A methionine that follows two glycines, near the start of a helix, is the landmark of this site on a putative two-component response regulator from Actinomycetota. The binder was a 63-residue minibinder that laid two helices against it. All structures were computed, and each effect on binding was judged from a model's assessment of the interface, with nothing measured.

Target sequence (possibly one domain of the protein): MHILVATDADYVLDEITAALSDPETSFTVCRNGRDVCDVVKRRPPDLAIVDLQIGSMGGMAVTMALRLDESSGLLPHVPVLMLLDRRADLHLAKRSAADGWVVKPLDALTLQHAVAAVLAPEPEPEPEPEVPPPPLPRRPPKRPRKKRSQPDRVHDCTYGV

Starting binder: DKDKKKKRKKKKFKEFKELYKDLVEYFNELKDNDDDEDDIKTVLRQLRGLEKFMKYEFKDLFD

This is the structural model for those sequences.
Amino acid sequence: MHILVATDADYVLDEITAALSDPETSFTVCRNGRDVCDVVKRRPPDLAIVDLQIGSMGGMAVTMALRLDESSGLLPHVPVLMLLDRRADLHLAKRSAADGWVVKPLDALTLQHAVAAVLAPEPEPEPEPEVPPPPLPRRPPKRPRKKRSQPDRVHDCTYGV
Amino acid sequence: DKDKKKKRKKKKFKEFKELYKDLVEYFNELKDNDDDEDDIKTVLRQLRGLEKFMKYEFKDLFD
Repeated sequence: MHILVATDADYVLDEITAALSDPETSFTVCRNGRDVCDVVKRRPPDLAIVDLQIGSMGGMAVTMALRLDESSGLLPHVPVLMLLDRRADLHLAKRSAADGWVVKPLDALTLQHAVAAVLAPEPEPEPEPEVPPPPLPRRPPKRPRKKRSQPDRVHDCTYGV
Repeated sequence: DKDKKKKRKKKKFKEFKELYKDLVEYFNELKDNDDDEDDIKTVLRQLRGLEKFMKYEFKDLFD
């Protein structure tokens, strides 16, 4: 199995490789989101793990670029698992058409399950598809906390003296 | 076919502009609701990245 990992954060890459390394699994790493589409076209992976926070263009733009090339017939569908920093970012993964998501910090078992879920063709045995897919998470509801500025302190206490 | 390549490029640019517009709307919504600063910063980072990508990829279409 070939996995593309799009992140410029070393700790993310280390956690992914620690959780998913296996004799039959190979990784290609893109530290610059701009390079992902070209790398995918040269060697389409079985899965792309895309860090929302990847530099240069961000995970949403990377995922959207892959989907647009797919709709233009330039790429097959590449499953995308997006890595999020917080649960509130779920709808960004949905808006960019990622196939799944995991919130950091990356737990190995959770990551392995999420990978299996986005790779499982599965879901698609003829009988199961007649059930509508579960709704994706919607944008979080607005918090009814208006104007209450939390005293976050310390605004600029670290001026470079 | 050069015209077709330009057409596809313009269509892709339009789709990225729509994503950018949706993110700007979401960013403004978060700010209007005084949402968590980290959520606001995350959306802003996506906006900055998308803007950089569009300027690079669609340089000849960018006004």

The landmark, M60, belonged to a nonpolar stretch of the target with M64, A65 and L68, flanked by polar and charged residues such as D69, R86, H91 and R95. Each round applied one or more swaps to the parent, the best design up to that point.

Round 1 made Y26R/D38M/R45L, and the design ranked about level with the parent. On the binder's first helix, Y26 had hydrogen-bonded to the target's H91 and packed against H91, L92 and R139; arginine kept only the H91 packing. On the second helix, M38 retained a backbone hydrogen bond to the target's R86, while L45 traded a hydrogen bond to Q53 for contact with Q53 and G58. The pose moved, and gains may have offset losses. None of the swaps was kept.

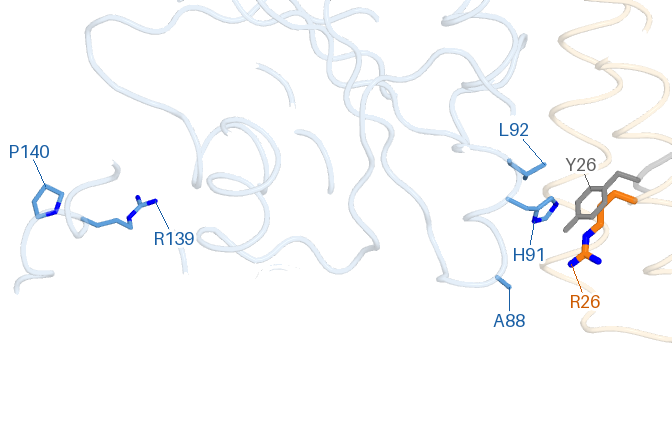
Y26R near the target's H91, L92 and R139, with the old side chain gray, the new one orange and target residues blue. Throughout, dashed lines are the polar contacts of just the one model drawn; the description keeps to bonds found in a majority of the models.

Round 2 tried Q46N, which the calculation disfavored. From the second helix, Q46 had hydrogen-bonded to the backbone of the target's L52 and M60 and packed against both. Asparagine offers the same amide on a side chain one carbon shorter, so it may have fallen short of them, though the model could not place this variant reliably.

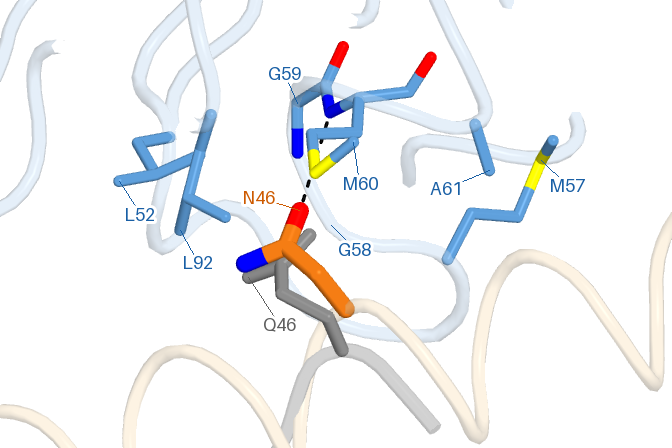
Q46N with the target's L52, G59 and M60.

In round 3, N33D left the predicted binding essentially unchanged. N33, on the first helix, had only grazed the target's basic tail. Aspartate formed a salt bridge with R139 there and a backbone hydrogen bond with K142, but pairings with an exposed, probably flexible segment may be worth little. The starting design remained the parent.

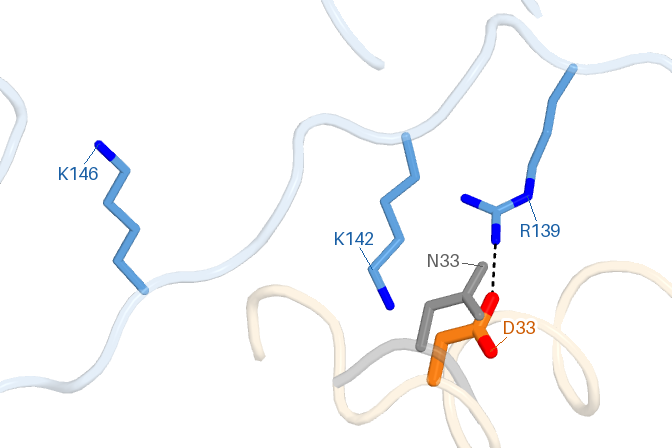
N33D beside the target's R139, K142 and K146.

Round 4 introduced L19R and made the design more likely to bind, by the model. Leucine, on the first helix, had rested against the target's M64 and R95; arginine touched only M64, as its long hydrocarbon stem allows. The binder resettled, losing the salt bridge from its D22 to R95, while its R8 and K12 reached the target's S72 and its E15 hydrogen-bonded to S71. The benefit may have come from this new seating. L19R was carried forward.

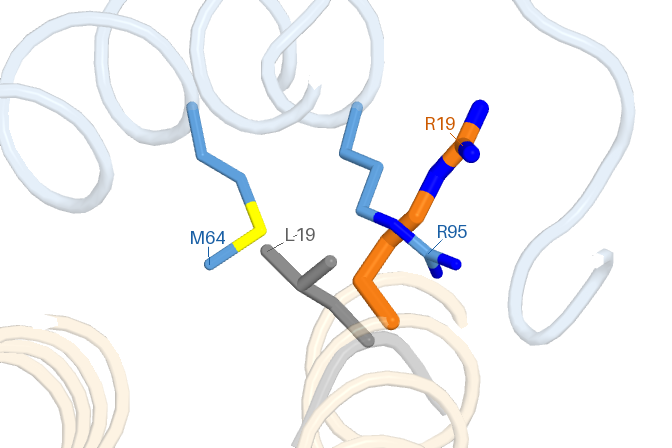
L19R with the target's M64 and R95, the old binder laid onto the new pose.

Round 5 repeated Q46N on the new parent, and it ranked far worse. Here the glutamine had bonded to the backbone of the target's G59 as well as L52 and M60. Again the variant had no trustworthy pose to inspect. Backbone groups cannot swing toward a partner as side chains can, which could explain why length mattered.

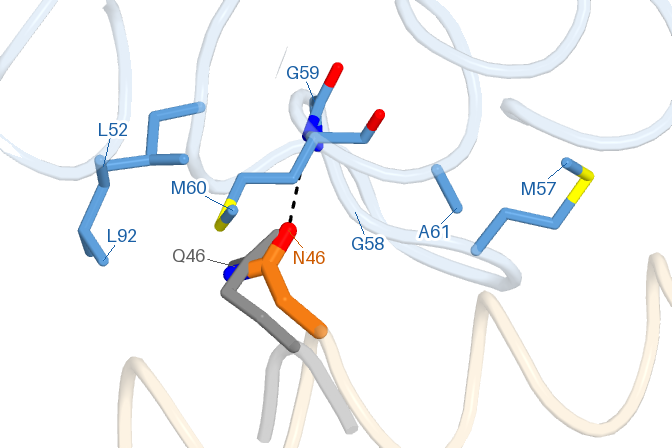
Q46N facing the target's L52, G59 and M60.

The swap in round 6, L23T, was predicted to stabilize the complex. Both residues packed from the first helix against the target's M60. With the smaller threonine, binder D22 regained its salt bridge to R95, and binder Y26 recovered contact with L92 while giving up its hydrogen bond to H91. Less bulk beside the methionine perhaps let these neighbors settle. This design became the parent.

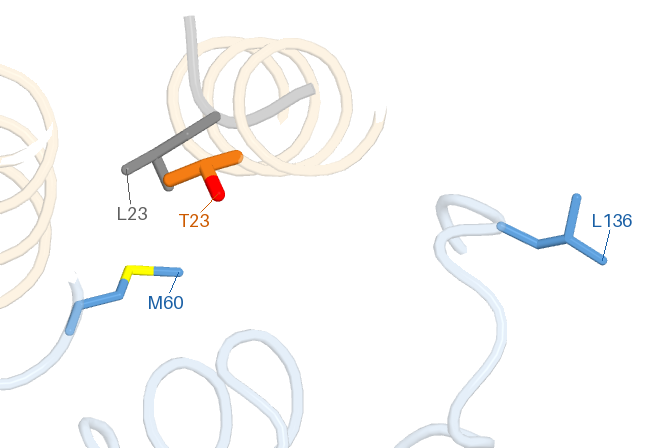
L23T next to the target's M60 and L136.

Round 7 tested Y26H, and the calculation strongly disfavored it. Tyrosine had lain against the target's H91, L92 and R95. Histidine added hydrogen bonds to H91 and R95 but left L92, and in the altered pose binder T23 lost M60 and binder D38 lost R86. The smaller ring probably supported this arrangement poorly. L92 contact alone is an incomplete explanation, since the Y26R combination had lost it without a net cost.

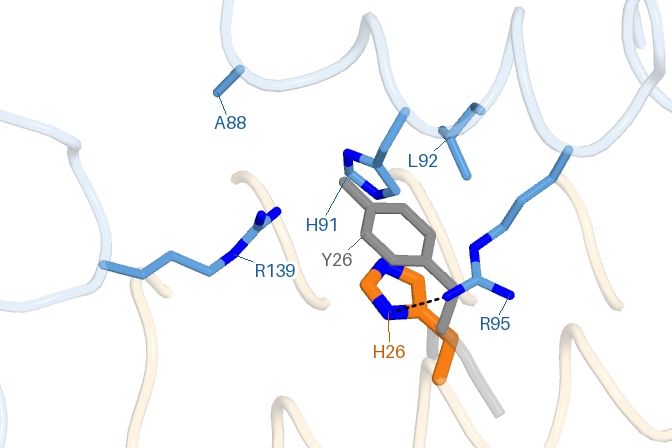
Y26H among the target's H91, L92 and R95.

With D39A in round 8, the design ranked worse. D39, on the second helix, had formed a salt bridge with the target's R86 while sitting close to the like-charged D89. Alanine made no lasting contact, and the salt bridges from binder D38 and D22 also disappeared. The attraction to R86 apparently outweighed any repulsion from D89.

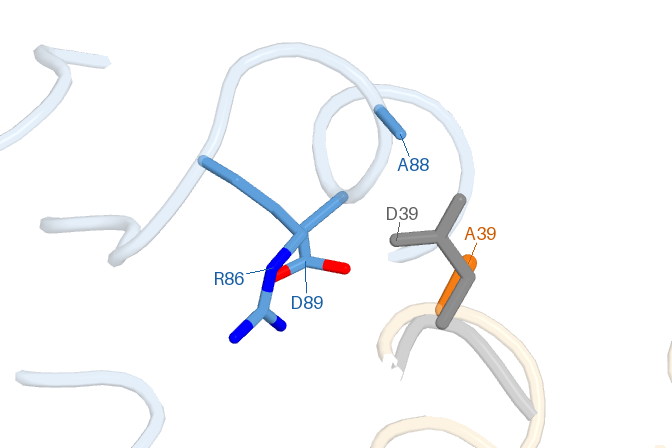
D39A near the target's R86, A88 and D89.

Round 9 brought G49D, which was predicted to destabilize the complex. G49, on the second helix, had barely met the target's M57 and A61. Aspartate gained a hydrogen bond to the backbone of G58, but the binder shifted, and its Q46 and K52 lost their bonds to the backbone of G59 and S56. Glycine may have left the room needed for a close approach.

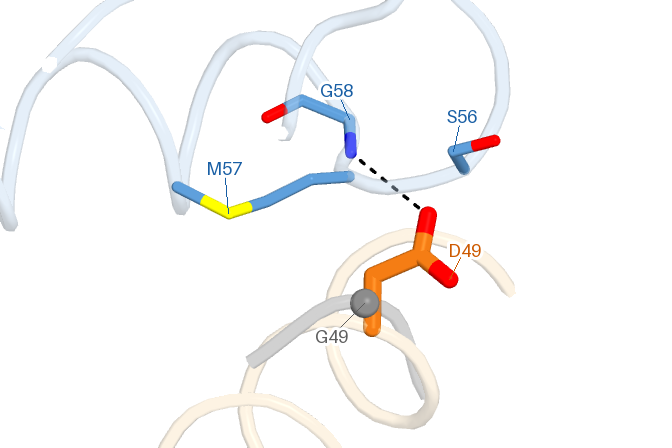
G49D against the target's S56, M57 and G58.

Round 10, E29R, left the design less likely to bind, by the model. Glutamate on the first helix had only brushed the target's R138. Arginine brought a positive charge near the target's R95, so repulsion is a plausible cause. Binder K52 also lost its hydrogen bond to the S56 backbone.

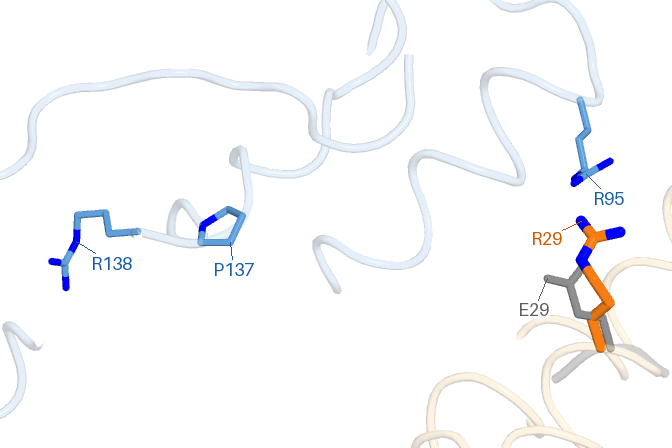
E29R with the target's R95, P137 and R138.

In round 11, K12Y ranked much worse than the parent. Lysine on the first helix had suited the target in two ways, its stem lying against L68 and S72 and its charged tip pairing with D69. Tyrosine touched R67 and L68 and hydrogen-bonded to the M64 backbone, but could not replace the salt bridge. The pose changed, pulling binder E15 and F16 off L68, which suggests that lysine had helped hold this end in register.

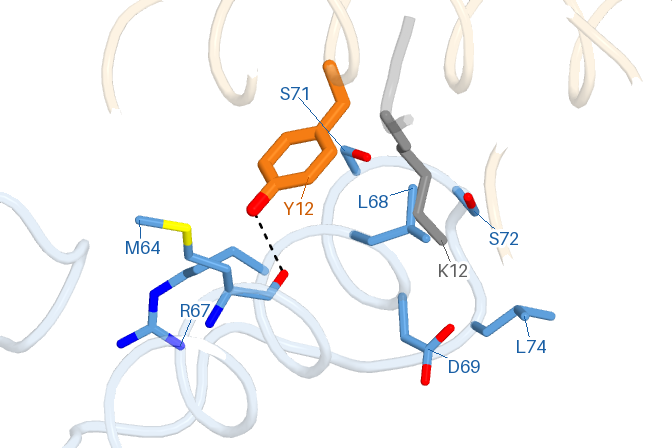
K12Y near the target's M64, R67, L68 and D69.

Round 12 made F53A, and the predicted complex was greatly destabilized. From the second helix, the phenyl ring had spanned the target's M57, A65 and L68; alanine reached only M57. The binder moved, and its R8, E15 and D22 lost contacts. A large side chain seemed necessary to cover this nonpolar patch.

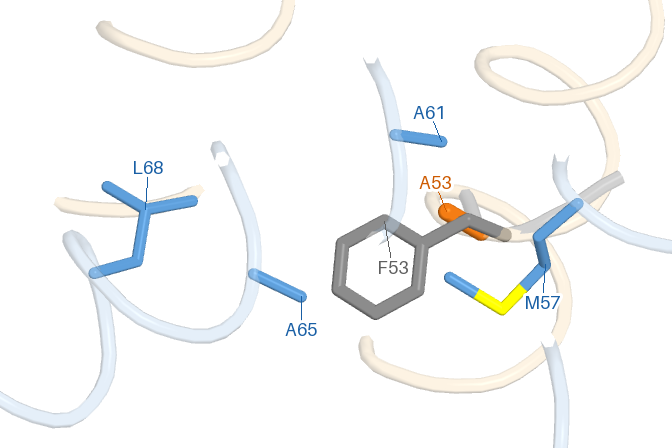
F53A over the target's M57, A65 and L68.

Round 13 combined E25D/T42S/F53Y, and the calculation favored it. Position 25, on the first helix, had no persistent target contact before or after. On the second helix, T42 had only skimmed the target, whereas serine hydrogen-bonded to D89, and Y53 preserved the ring's packing on M57, A65 and L68. Binder D39 also gained contact with A88 and no longer sat close to D89. No swap was tested alone, so the credit cannot be divided. All three entered the parent.

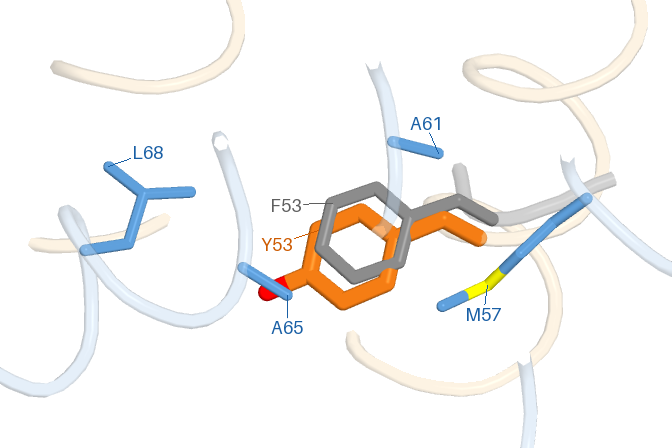
F53Y with the target's M57, A65 and L68.

K11W, in round 14, made the design much less likely to bind, by the model. K11, on the first helix, had no stable partner on the target. Tryptophan packed against L68 and S71, but the pose shifted, binder Y53 lost L68 and binder D22 lost R95. The bulky ring may have bought its contacts by unseating better ones.

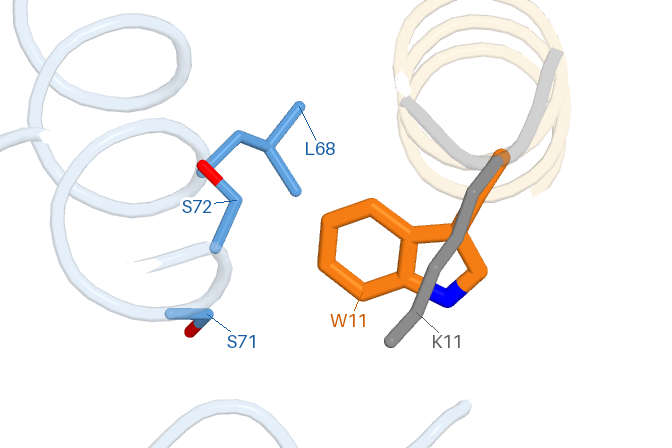
K11W beside the target's L68, S71 and S72, the old binder laid onto the new pose.

Round 15 applied R19L/Y26H/D38E and ranked far below the parent. Leucine touched the target's M60 and R95 in addition to M64, histidine kept H91 but lost L92 and R95, and glutamate stayed against R86 without the salt bridge. As the binder moved, its T23 and L50 left M60. Earlier rounds cast suspicion on both R19L and Y26H, but their shares here could not be separated.

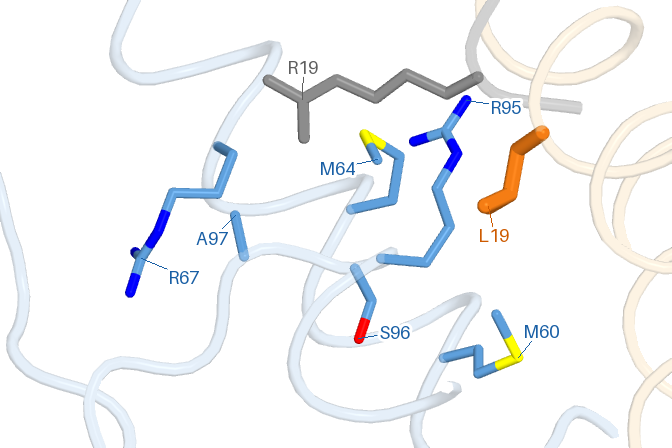
R19L among the target's M60, M64 and R95.

The swaps of round 16, E15I/L30I/D35E, were heavily disfavored by the calculation. Isoleucine at 15 still packed on the target's L68 but could not make glutamate's hydrogen bond to S71. Positions 30, on the first helix, and 35, in the loop, had no regular target contact in either design. The pose changed, and binder Y53 lost L68. E15I is the visible suspect, though the others could have altered the binder's own shape.

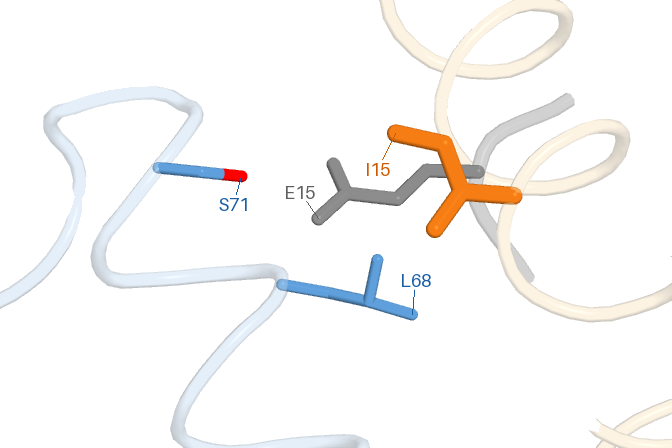
E15I with the target's L68 and S71.

Round 17 tried F16L, with no clear change in rank. Phenylalanine on the first helix had covered the target's M64 and L68, while leucine reached only L68. The binder shifted, and its D22, L50 and Y53 each lost a contact. The contacts do not explain why this was tolerated. The parent kept F16.

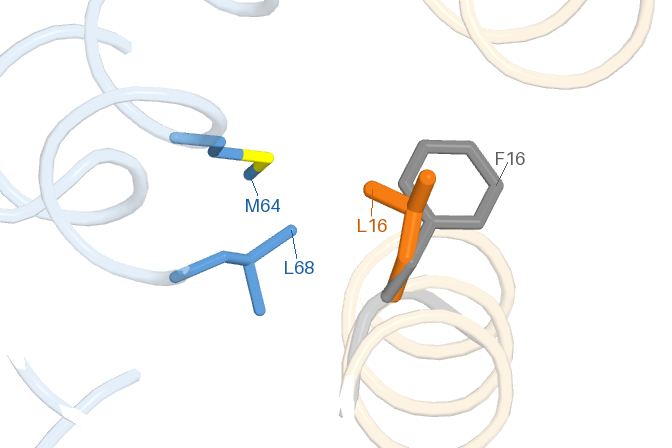
F16L near the target's M64 and L68, the old binder laid onto the new pose.

In round 18, D38E was predicted to be about neutral. The longer acid still packed against the target's R86 but gave up the salt bridge, which may have been dispensable with binder D39 next door. The parent stayed as it was.

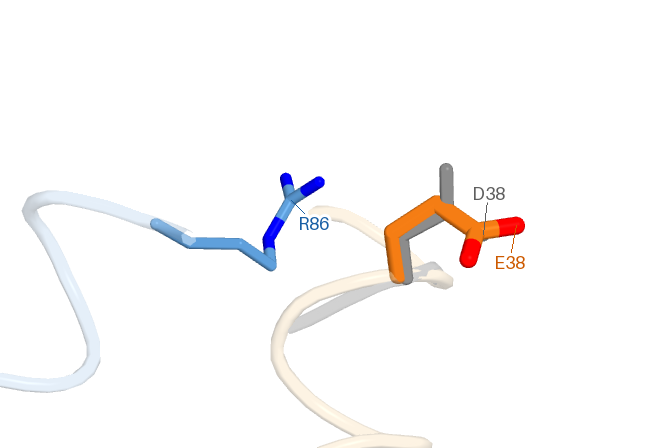
D38E beside the target's R86, the old binder laid onto the new pose.

The best design overall came from round 13 and carried L19R/L23T/E25D/T42S/F53Y. It ranked far better than the start, and its interface was predicted with confidence.

Final binder: DKDKKKKRKKKKFKEFKERYKDTVDYFNELKDNDDDEDDIKSVLRQLRGLEKYMKYEFKDLFD

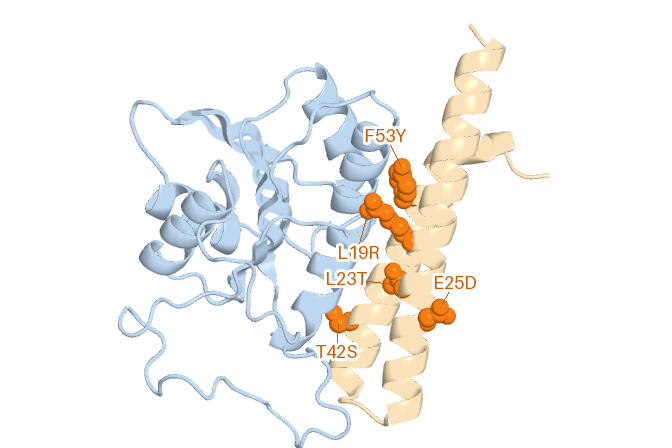
The whole final complex, with the target pale blue, the binder pale orange and side chains that differ from the start as orange spheres.

The predictions favored a binder that covered the target's nonpolar stretch and held it with well-placed polar groups. That meant glutamine at binder position 46 to reach the backbone around M60, an aromatic ring at 53 over M57, A65 and L68, and tyrosine over histidine at 26 against H91, L92 and R95. They also preferred lysine at 12 for D69, an acid at 39 for R86, arginine at 19 beside M64, and threonine over leucine at 23. Glutamate at 15 and serine at 42 had support only from combined swaps, while positions 16, 33 and 38 tolerated the changes tried.

By the same predictions, the things to avoid were shortening the side chains at 46 and 53, placing bulky rings at 11 or 12, replacing glycine 49 with an acid, and putting a positive charge at 29 near the target's R95. A new contact was often a poor trade when it disturbed the seating of the two helices.